User: The target is the ArnR1-like winged helix-turn-helix domain-containing protein from an unclassified Nitrososphaerota, possibly just one domain of it.

Target sequence: MLNNRRGKLEIFFDILNAISHESLENGVARPTRVHNRSKLSYDKMQSNLNELEKLHMISKSSLSITKKGRGFLADYNKIKDLQAKIERVYFSR

Starting nanobody, numbered sequentially along the chain: QVQLQESGGGLVQAGGSLRLSCAASGTSLSDSVSGWYRQAPGKEREFVATILNPSSISYADSVKGRFTISRDNAKNTVYLQMNSLKPEDTAVYYCAVQPLLTEPGNYWGQGTQVTVSS

Predicted structure:
Amino acid sequence: MLNNRRGKLEIFFDILNAISHESLENGVARPTRVHNRSKLSYDKMQSNLNELEKLHMISKSSLSITKKGRGFLADYNKIKDLQAKIERVYFSR
Amino acid sequence: QVQLQESGGGLVQAGGSLRLSCAASGTSLSDSVSGWYRQAPGKEREFVATILNPSSISYADSVKGRFTISRDNAKNTVYLQMNSLKPEDTAVYYCAVQPLLTEPGNYWGQGTQVTVSS
């Protein structure tokens, strides 16, 4: 395994994705709704939010995604699209 | 200059179906969060569905199993297939887009009326 951090990247994506979905209407995401959408335990959620803030991918006080965080989300989203295509095209019976 | 053009609304009998379309220009929907909201007379606007990619889709509880959001990246268009429509689904439906890379901000269409008669 050359990349032992696949699980962490997926968790970061899930959290940023949850923030984006919850903030679509007016740019504000509610913490309880983001937490529920992420499907993480409370402790795991808080730990990952702290890491994302240290990486400058979110502002924790407003629960918003920075420019750096949006770039990560967009880049990782391309990976998810290709993964879905692989499953549809190559794993169909 | 993100622009959103909604279409597909109209009058339909209860139990019927409609497909809403939102064609975007000025941004790529494959690099955006997009979705549908609705507002009935005298009520606050409510969430209906959002999509970031085929594995990241969310629905309001009131529409789960009846509505399907999808996106055609080649046409840069997001759709809302609405089946088993109820009078309670009567509302103006709004397309919303949050670009991730090029045009920051949240953008809204002007809305399309859906009327479900009993």

Model: All structures and binding outcomes here are computed predictions, not experimental measurements.

User: What does V33L in CDR1 do in the first round?

Model: It is predicted to boost binding, so it becomes the baseline. Valine and leucine both rest against S20, H21 and L24 on a target helix, but the longer leucine probably fills the space better. Elsewhere, the binder's Q98 gains contact with target S20, while its Y37 loses a hydrogen bond to the backbone of target E25.

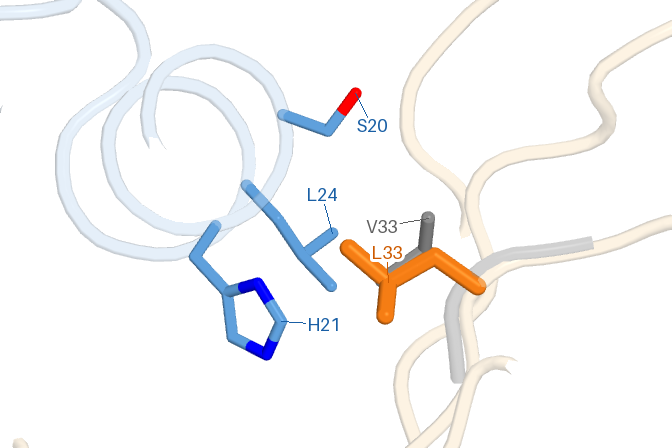
V33L beside target S20, H21 and L24, with the old side chain in gray, the new one in orange and target residues in blue. These views use one predicted model apiece and draw its polar contacts as dashes; the text follows the consensus of the predictions, so the two can differ.

User: And L33F at the same position?

Model: That is a predicted loss, and L33 stays. Phenylalanine meets the same target residues, so the contacts alone don't explain it. A rigid ring may fit this spot less well than leucine.

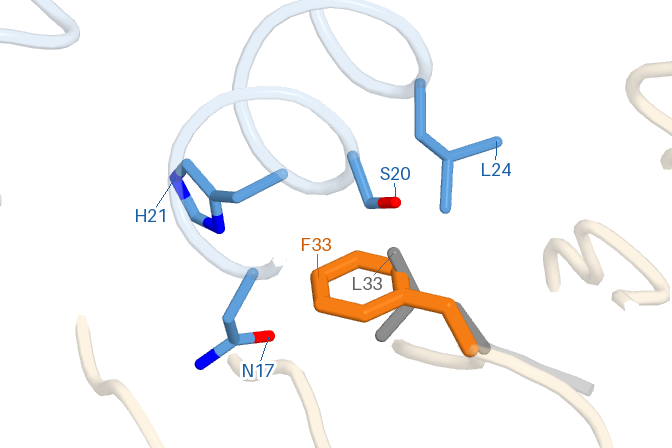
L33F with target N17, S20, H21 and L24.

User: What about P104T in CDR3?

Model: The swap is predicted to diminish binding and is dropped. Both proline and threonine only graze target R70. The cost may lie in the loop's shape, since proline restricts the backbone.

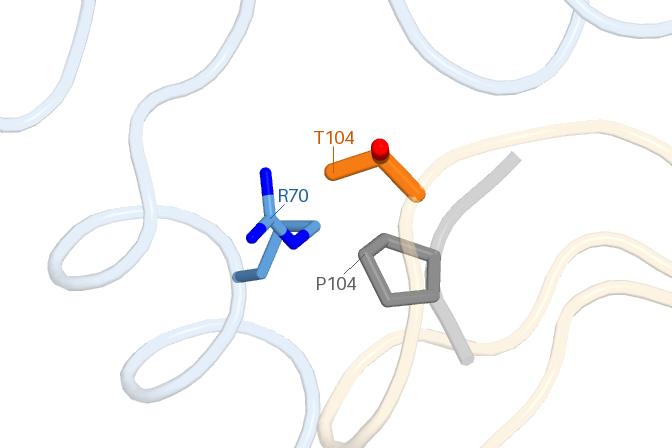
P104T near target R70.

User: How does S30Y in CDR1 fare?

Model: It is predicted to be advantageous and joins the baseline. Serine only brushes target N77, whereas tyrosine lies against target K78 and D81 and hydrogen bonds to D81. Its length and hydroxyl tip seem to suit this charged stretch of helix.

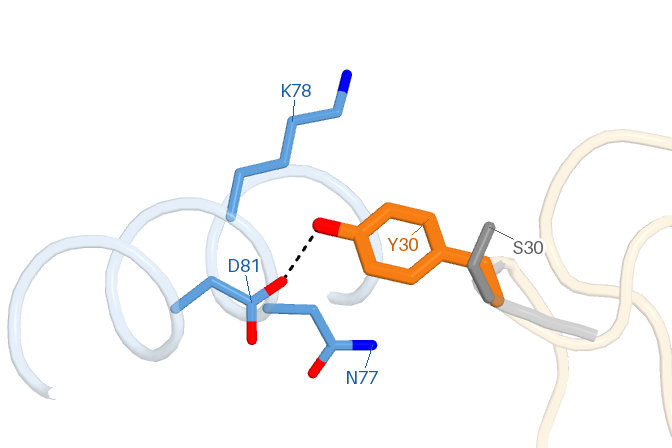
S30Y with target N77, K78 and D81.

User: What happens with N53L in CDR2?

Model: Predicted binding weakens, so N53 remains. Asparagine hydrogen bonds to target N77 and also touches K80. Leucine keeps only the contact with N77, and its side chain cannot form the bond, a likely reason for the loss. The binder's Y30 also lets go of target D81, and its L52 of target N17.

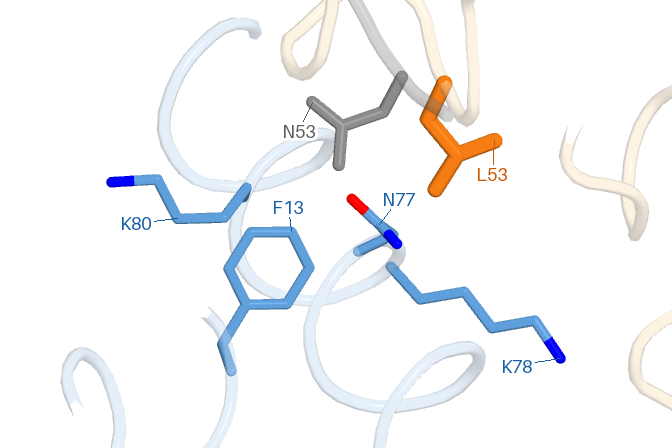
N53L among target F13, N77, K78 and K80.

User: Back in CDR3, what does P104S do?

Model: It is predicted to be damaging, and the baseline keeps P104. Serine, like proline, hardly reaches target R70. With both serine and threonine falling short, a role for proline in shaping the loop is plausible, though the contacts cannot confirm it.

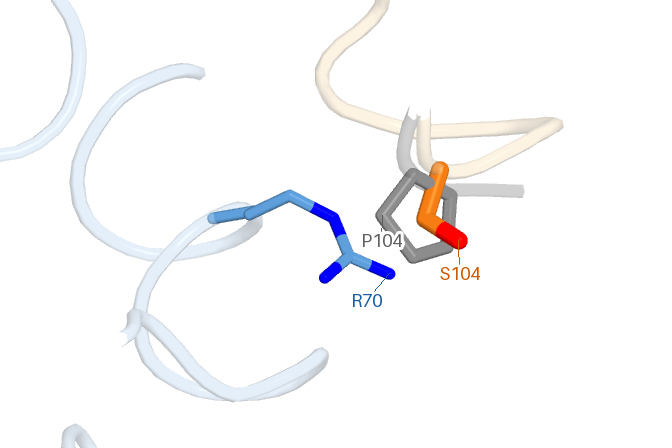
P104S near target R70.

User: How about L52E in CDR2?

Model: This swap is predicted to be tolerated, with about the same result, so L52 stays. Leucine sits against target F13 and N17 and makes a backbone hydrogen bond with N77. Glutamate trades these for a hydrogen bond to N17. The binder's N106 gains a bond to target S23, while its Y30, F47 and S56 lose contact with target D81, H21 and F13, respectively. The polar gains may offset the lost packing.

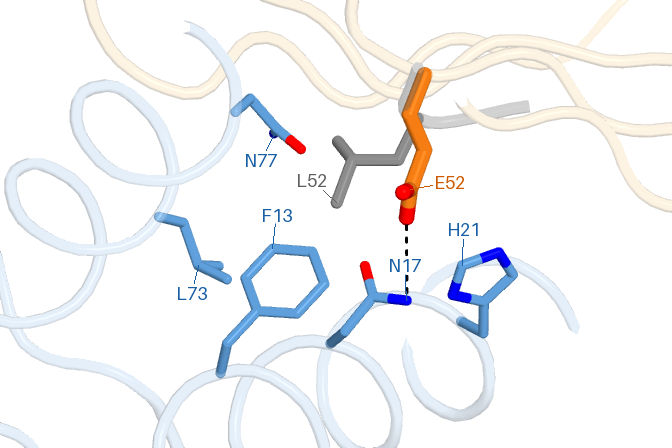
L52E with target F13, N17, H21, L73 and N77.

User: What does Y30R+L33V do to CDR1?

Model: The pair brings a large predicted loss and is discarded. R30 replaces tyrosine's contacts with a salt bridge to target D81 and a backbone hydrogen bond with N77. V33 only skims target S20, H21 and L24, and the binder's Q98 loses its hold on S20. New contacts from the binder's R45, N106 and W108 to target L24 and E25 do not compensate. Looser packing at 33 would agree with the first round, but either swap could contribute.

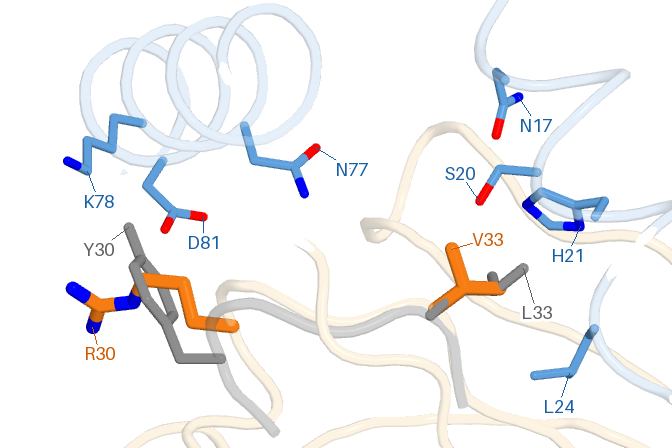
Y30R+L33V with target N17, S20, H21, L24, N77, K78 and D81.

User: And T50F in CDR2 with two CDR3 swaps, making T50F+A96M+L100W?

Model: The combination is predicted to diminish binding sharply, and none of it is kept. In the baseline, T50 hydrogen bonds to target H21, A96 touches target L24, and L100 nestles against target R70, L73 and A74. The variant cannot be placed reliably on the target, so its contacts are unknown. Every swap adds bulk, making crowding plausible, but no single one can be blamed.

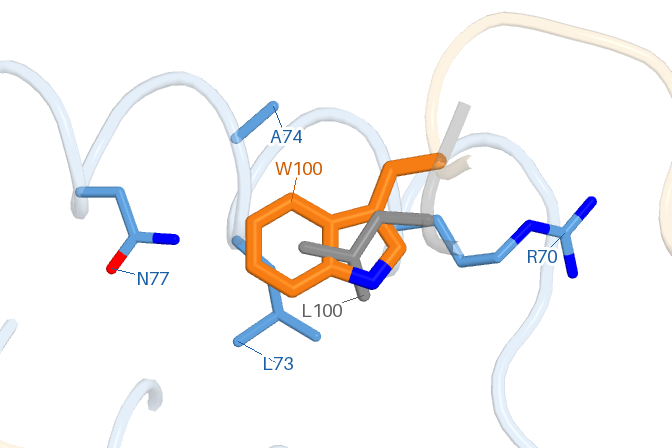
L100W, from T50F+A96M+L100W, with target R70, L73, A74 and N77.

User: What comes of L52M+L100Y?

Model: Together they give a predicted gain, and both enter the baseline. M52 keeps leucine's contacts with target F13 and N17 and lies against N77, where leucine had a backbone hydrogen bond. Y100 preserves the packing against target R70, L73 and A74 and the backbone hydrogen bond with R70. The binder's F47 loses contact with target H21, and its Q98 a bond to target S23. Flexible methionine may mold better to the surface, but the credit cannot be divided.

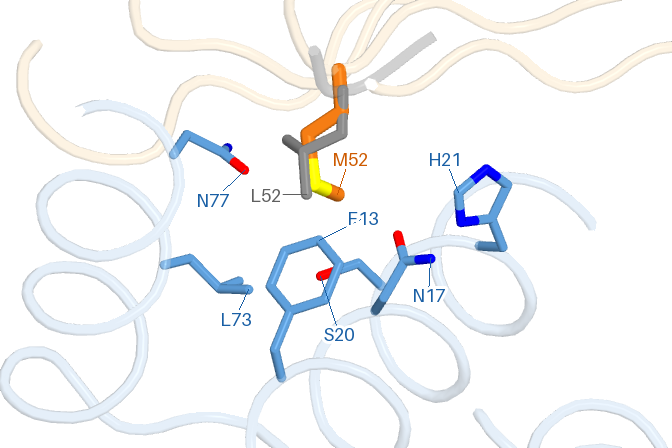
L52M, from L52M+L100Y, with target F13, N17, S20, H21, L73 and N77.

User: What does Y30R do alone?

Model: It is predicted to be damaging, so Y30 stays. In this baseline tyrosine only lightly touches target K78 and D81, and arginine makes no lasting contact at all. The binder's W108 also slips off target L24. An opposite charge near D81 does not guarantee a salt bridge.

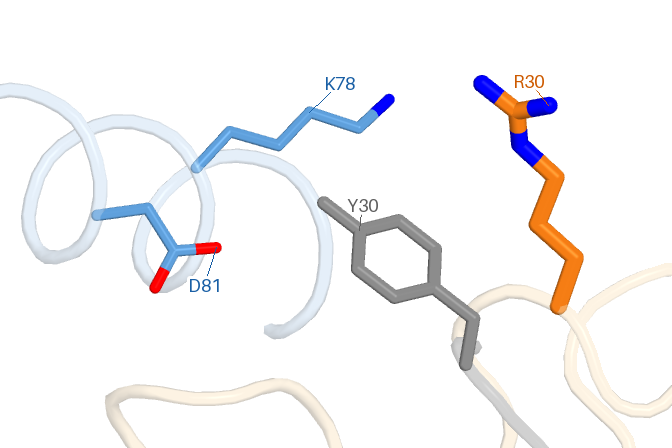
Y30R near target K78 and D81.

User: How does N53Q+Q98D, spanning CDR2 and CDR3, turn out?

Model: It is a large predicted loss, and the baseline is unchanged. N53 hydrogen bonds to target N77, while Q98 bonds to both the side chain and backbone of target S20. The variant has no trustworthy modelled position, so new contacts cannot be read. Lengthening one side chain and shortening and charging the other could upset these bonds, though their separate effects are unknown.

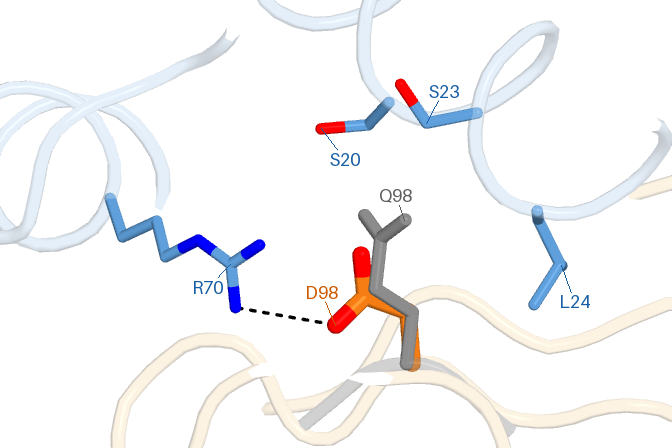
Q98D, from N53Q+Q98D, with target S20, S23, L24 and R70.

User: What about P99W in CDR3?

Model: Predicted binding falls, and P99 is retained. Proline has only a glancing contact with target R70, and tryptophan finds no consistent partner. The swap may sacrifice a backbone constraint while adding bulk that goes unused.

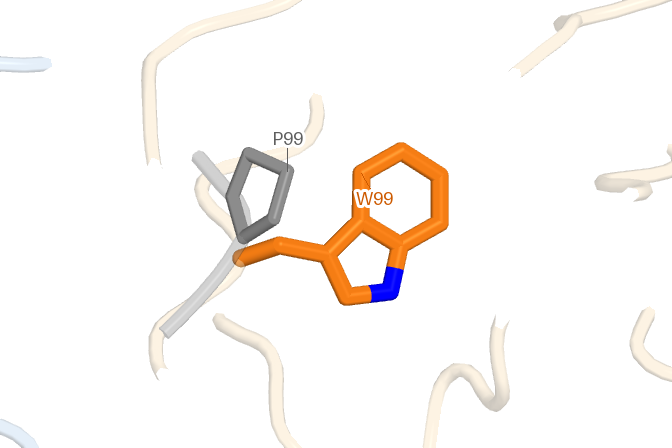
P99W, with no target residue close enough to be drawn.

User: And S55M in CDR2?

Model: This one is predicted to boost binding and is carried forward. Serine scarcely reaches target K80, whereas methionine stretches along K80, Q83 and A84. It probably benefits from covering the alanine and the hydrocarbon portions of the longer side chains, which offer nonpolar surface even on a polar helix.

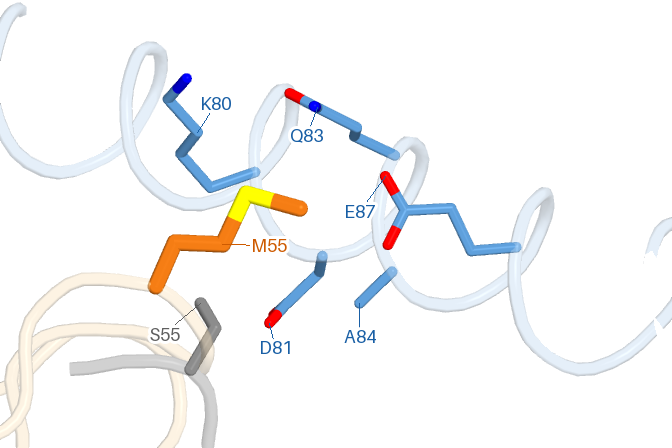
S55M with target K80, D81, Q83, A84 and E87.

User: Next door, what does P54R do?

Model: The result is a predicted loss, so P54 stays. Proline fits against target D81 and A84. Arginine gives up that packing and comes close to target R88, where the positive charges likely repel. The binder's M52 also loses a backbone hydrogen bond with target N77.

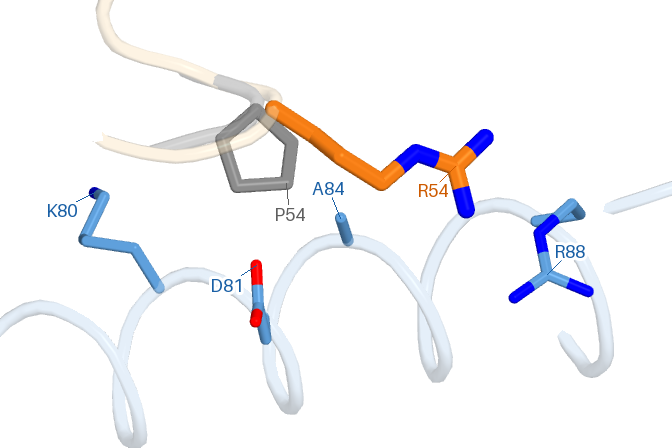
P54R with target K80, D81, A84 and R88.

User: And P54A?

Model: Alanine is predicted to be tolerated, but with no clear gain the baseline keeps proline. A54 loses target A84, still touches D81 and adds a backbone hydrogen bond with it. The binder's Y30 loses its contacts with D81, and its Y100 a bond to target S20. Taken with the arginine result, this suggests that a small, uncharged residue suits the position.

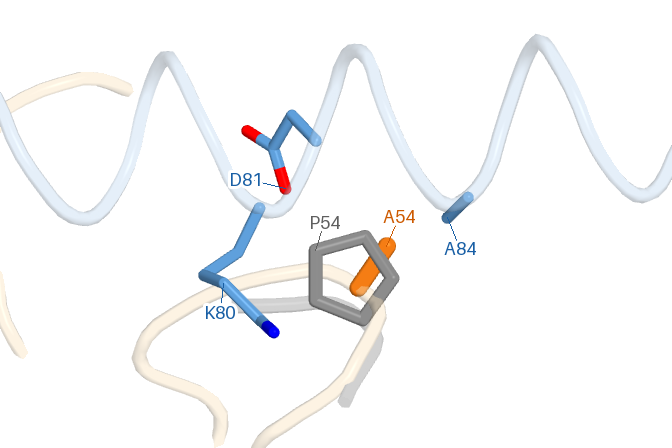
P54A with target K80, D81 and A84.

User: What happens with Y30R+S58D+Y100L, one swap in each CDR?

Model: The set is predicted to be advantageous and becomes the baseline. S58 has no stable target contact, whereas D58 hydrogen bonds to target H21, a natural partner for a carboxylate. L100 gives up tyrosine's bond to target S20, keeps its contacts with R70 and L73, and regains A74. R30 only grazes target N77 and D81, where tyrosine lay against K78 and D81 and bonded to the latter. The binder's M52 also picks up target L73.

Since Y30R alone was a predicted loss in an earlier baseline, the other swaps may carry this gain, but neither is tested separately.

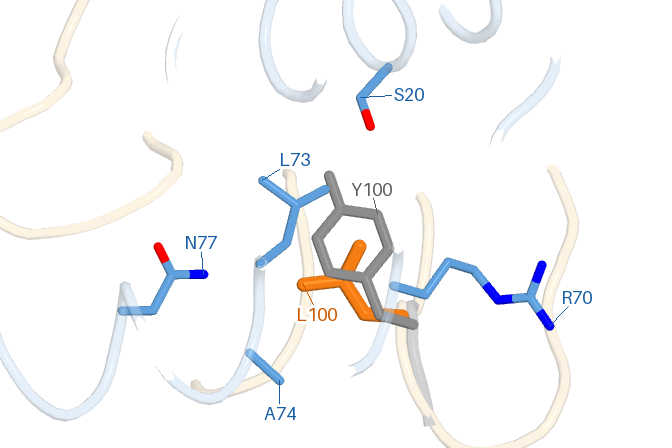
Y100L, from Y30R+S58D+Y100L, with target S20, R70, L73, A74 and N77.

User: Which design is best overall, and what does this target want from a binder?

Model: The best is that last baseline, which has a confidently modelled interface and a large predicted gain over the start. It carries S30R+V33L+L52M+S55M+S58D, with position 100 back at leucine.

Final sequence: QVQLQESGGGLVQAGGSLRLSCAASGTSLRDSLSGWYRQAPGKEREFVATIMNPMSIDYADSVKGRFTISRDNAKNTVYLQMNSLKPEDTAVYYCAVQPLLTEPGNYWGQGTQVTVSS

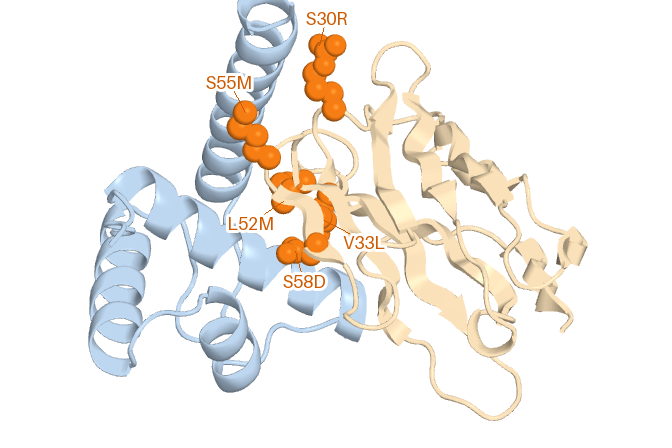
The whole final complex, with the target in pale blue, the binder in pale orange and side chains that differ from the start as orange spheres.

The predictions favor medium-sized nonpolar side chains laid against the target's helices. Leucine at binder position 33 covers target S20, H21 and L24, and methionine at 55 covers target K80, Q83 and A84; each is supported by a single swap. Methionine at 52, against target F13, N17, L73 and N77, and leucine or tyrosine at 100, against target R70 and L73, are supported only in combinations.

Around this packing, the favored design holds hydrogen bonds from binder N53 to target N77, Q98 to target S20, S56 to target N17, and both T50 and D58 to target H21. At binder position 30, tyrosine is predicted to beat serine and arginine in single swaps, even though the final design carries arginine.

The predictions favor keeping the binder's prolines at 99 and 104 and a small residue at 54. They disfavor phenylalanine at 33, leucine at 53, arginine at 54 near target R88, changing the hydrogen-bonding residues at 53 and 98 together, and enlarging 50, 96 and 100 all at once.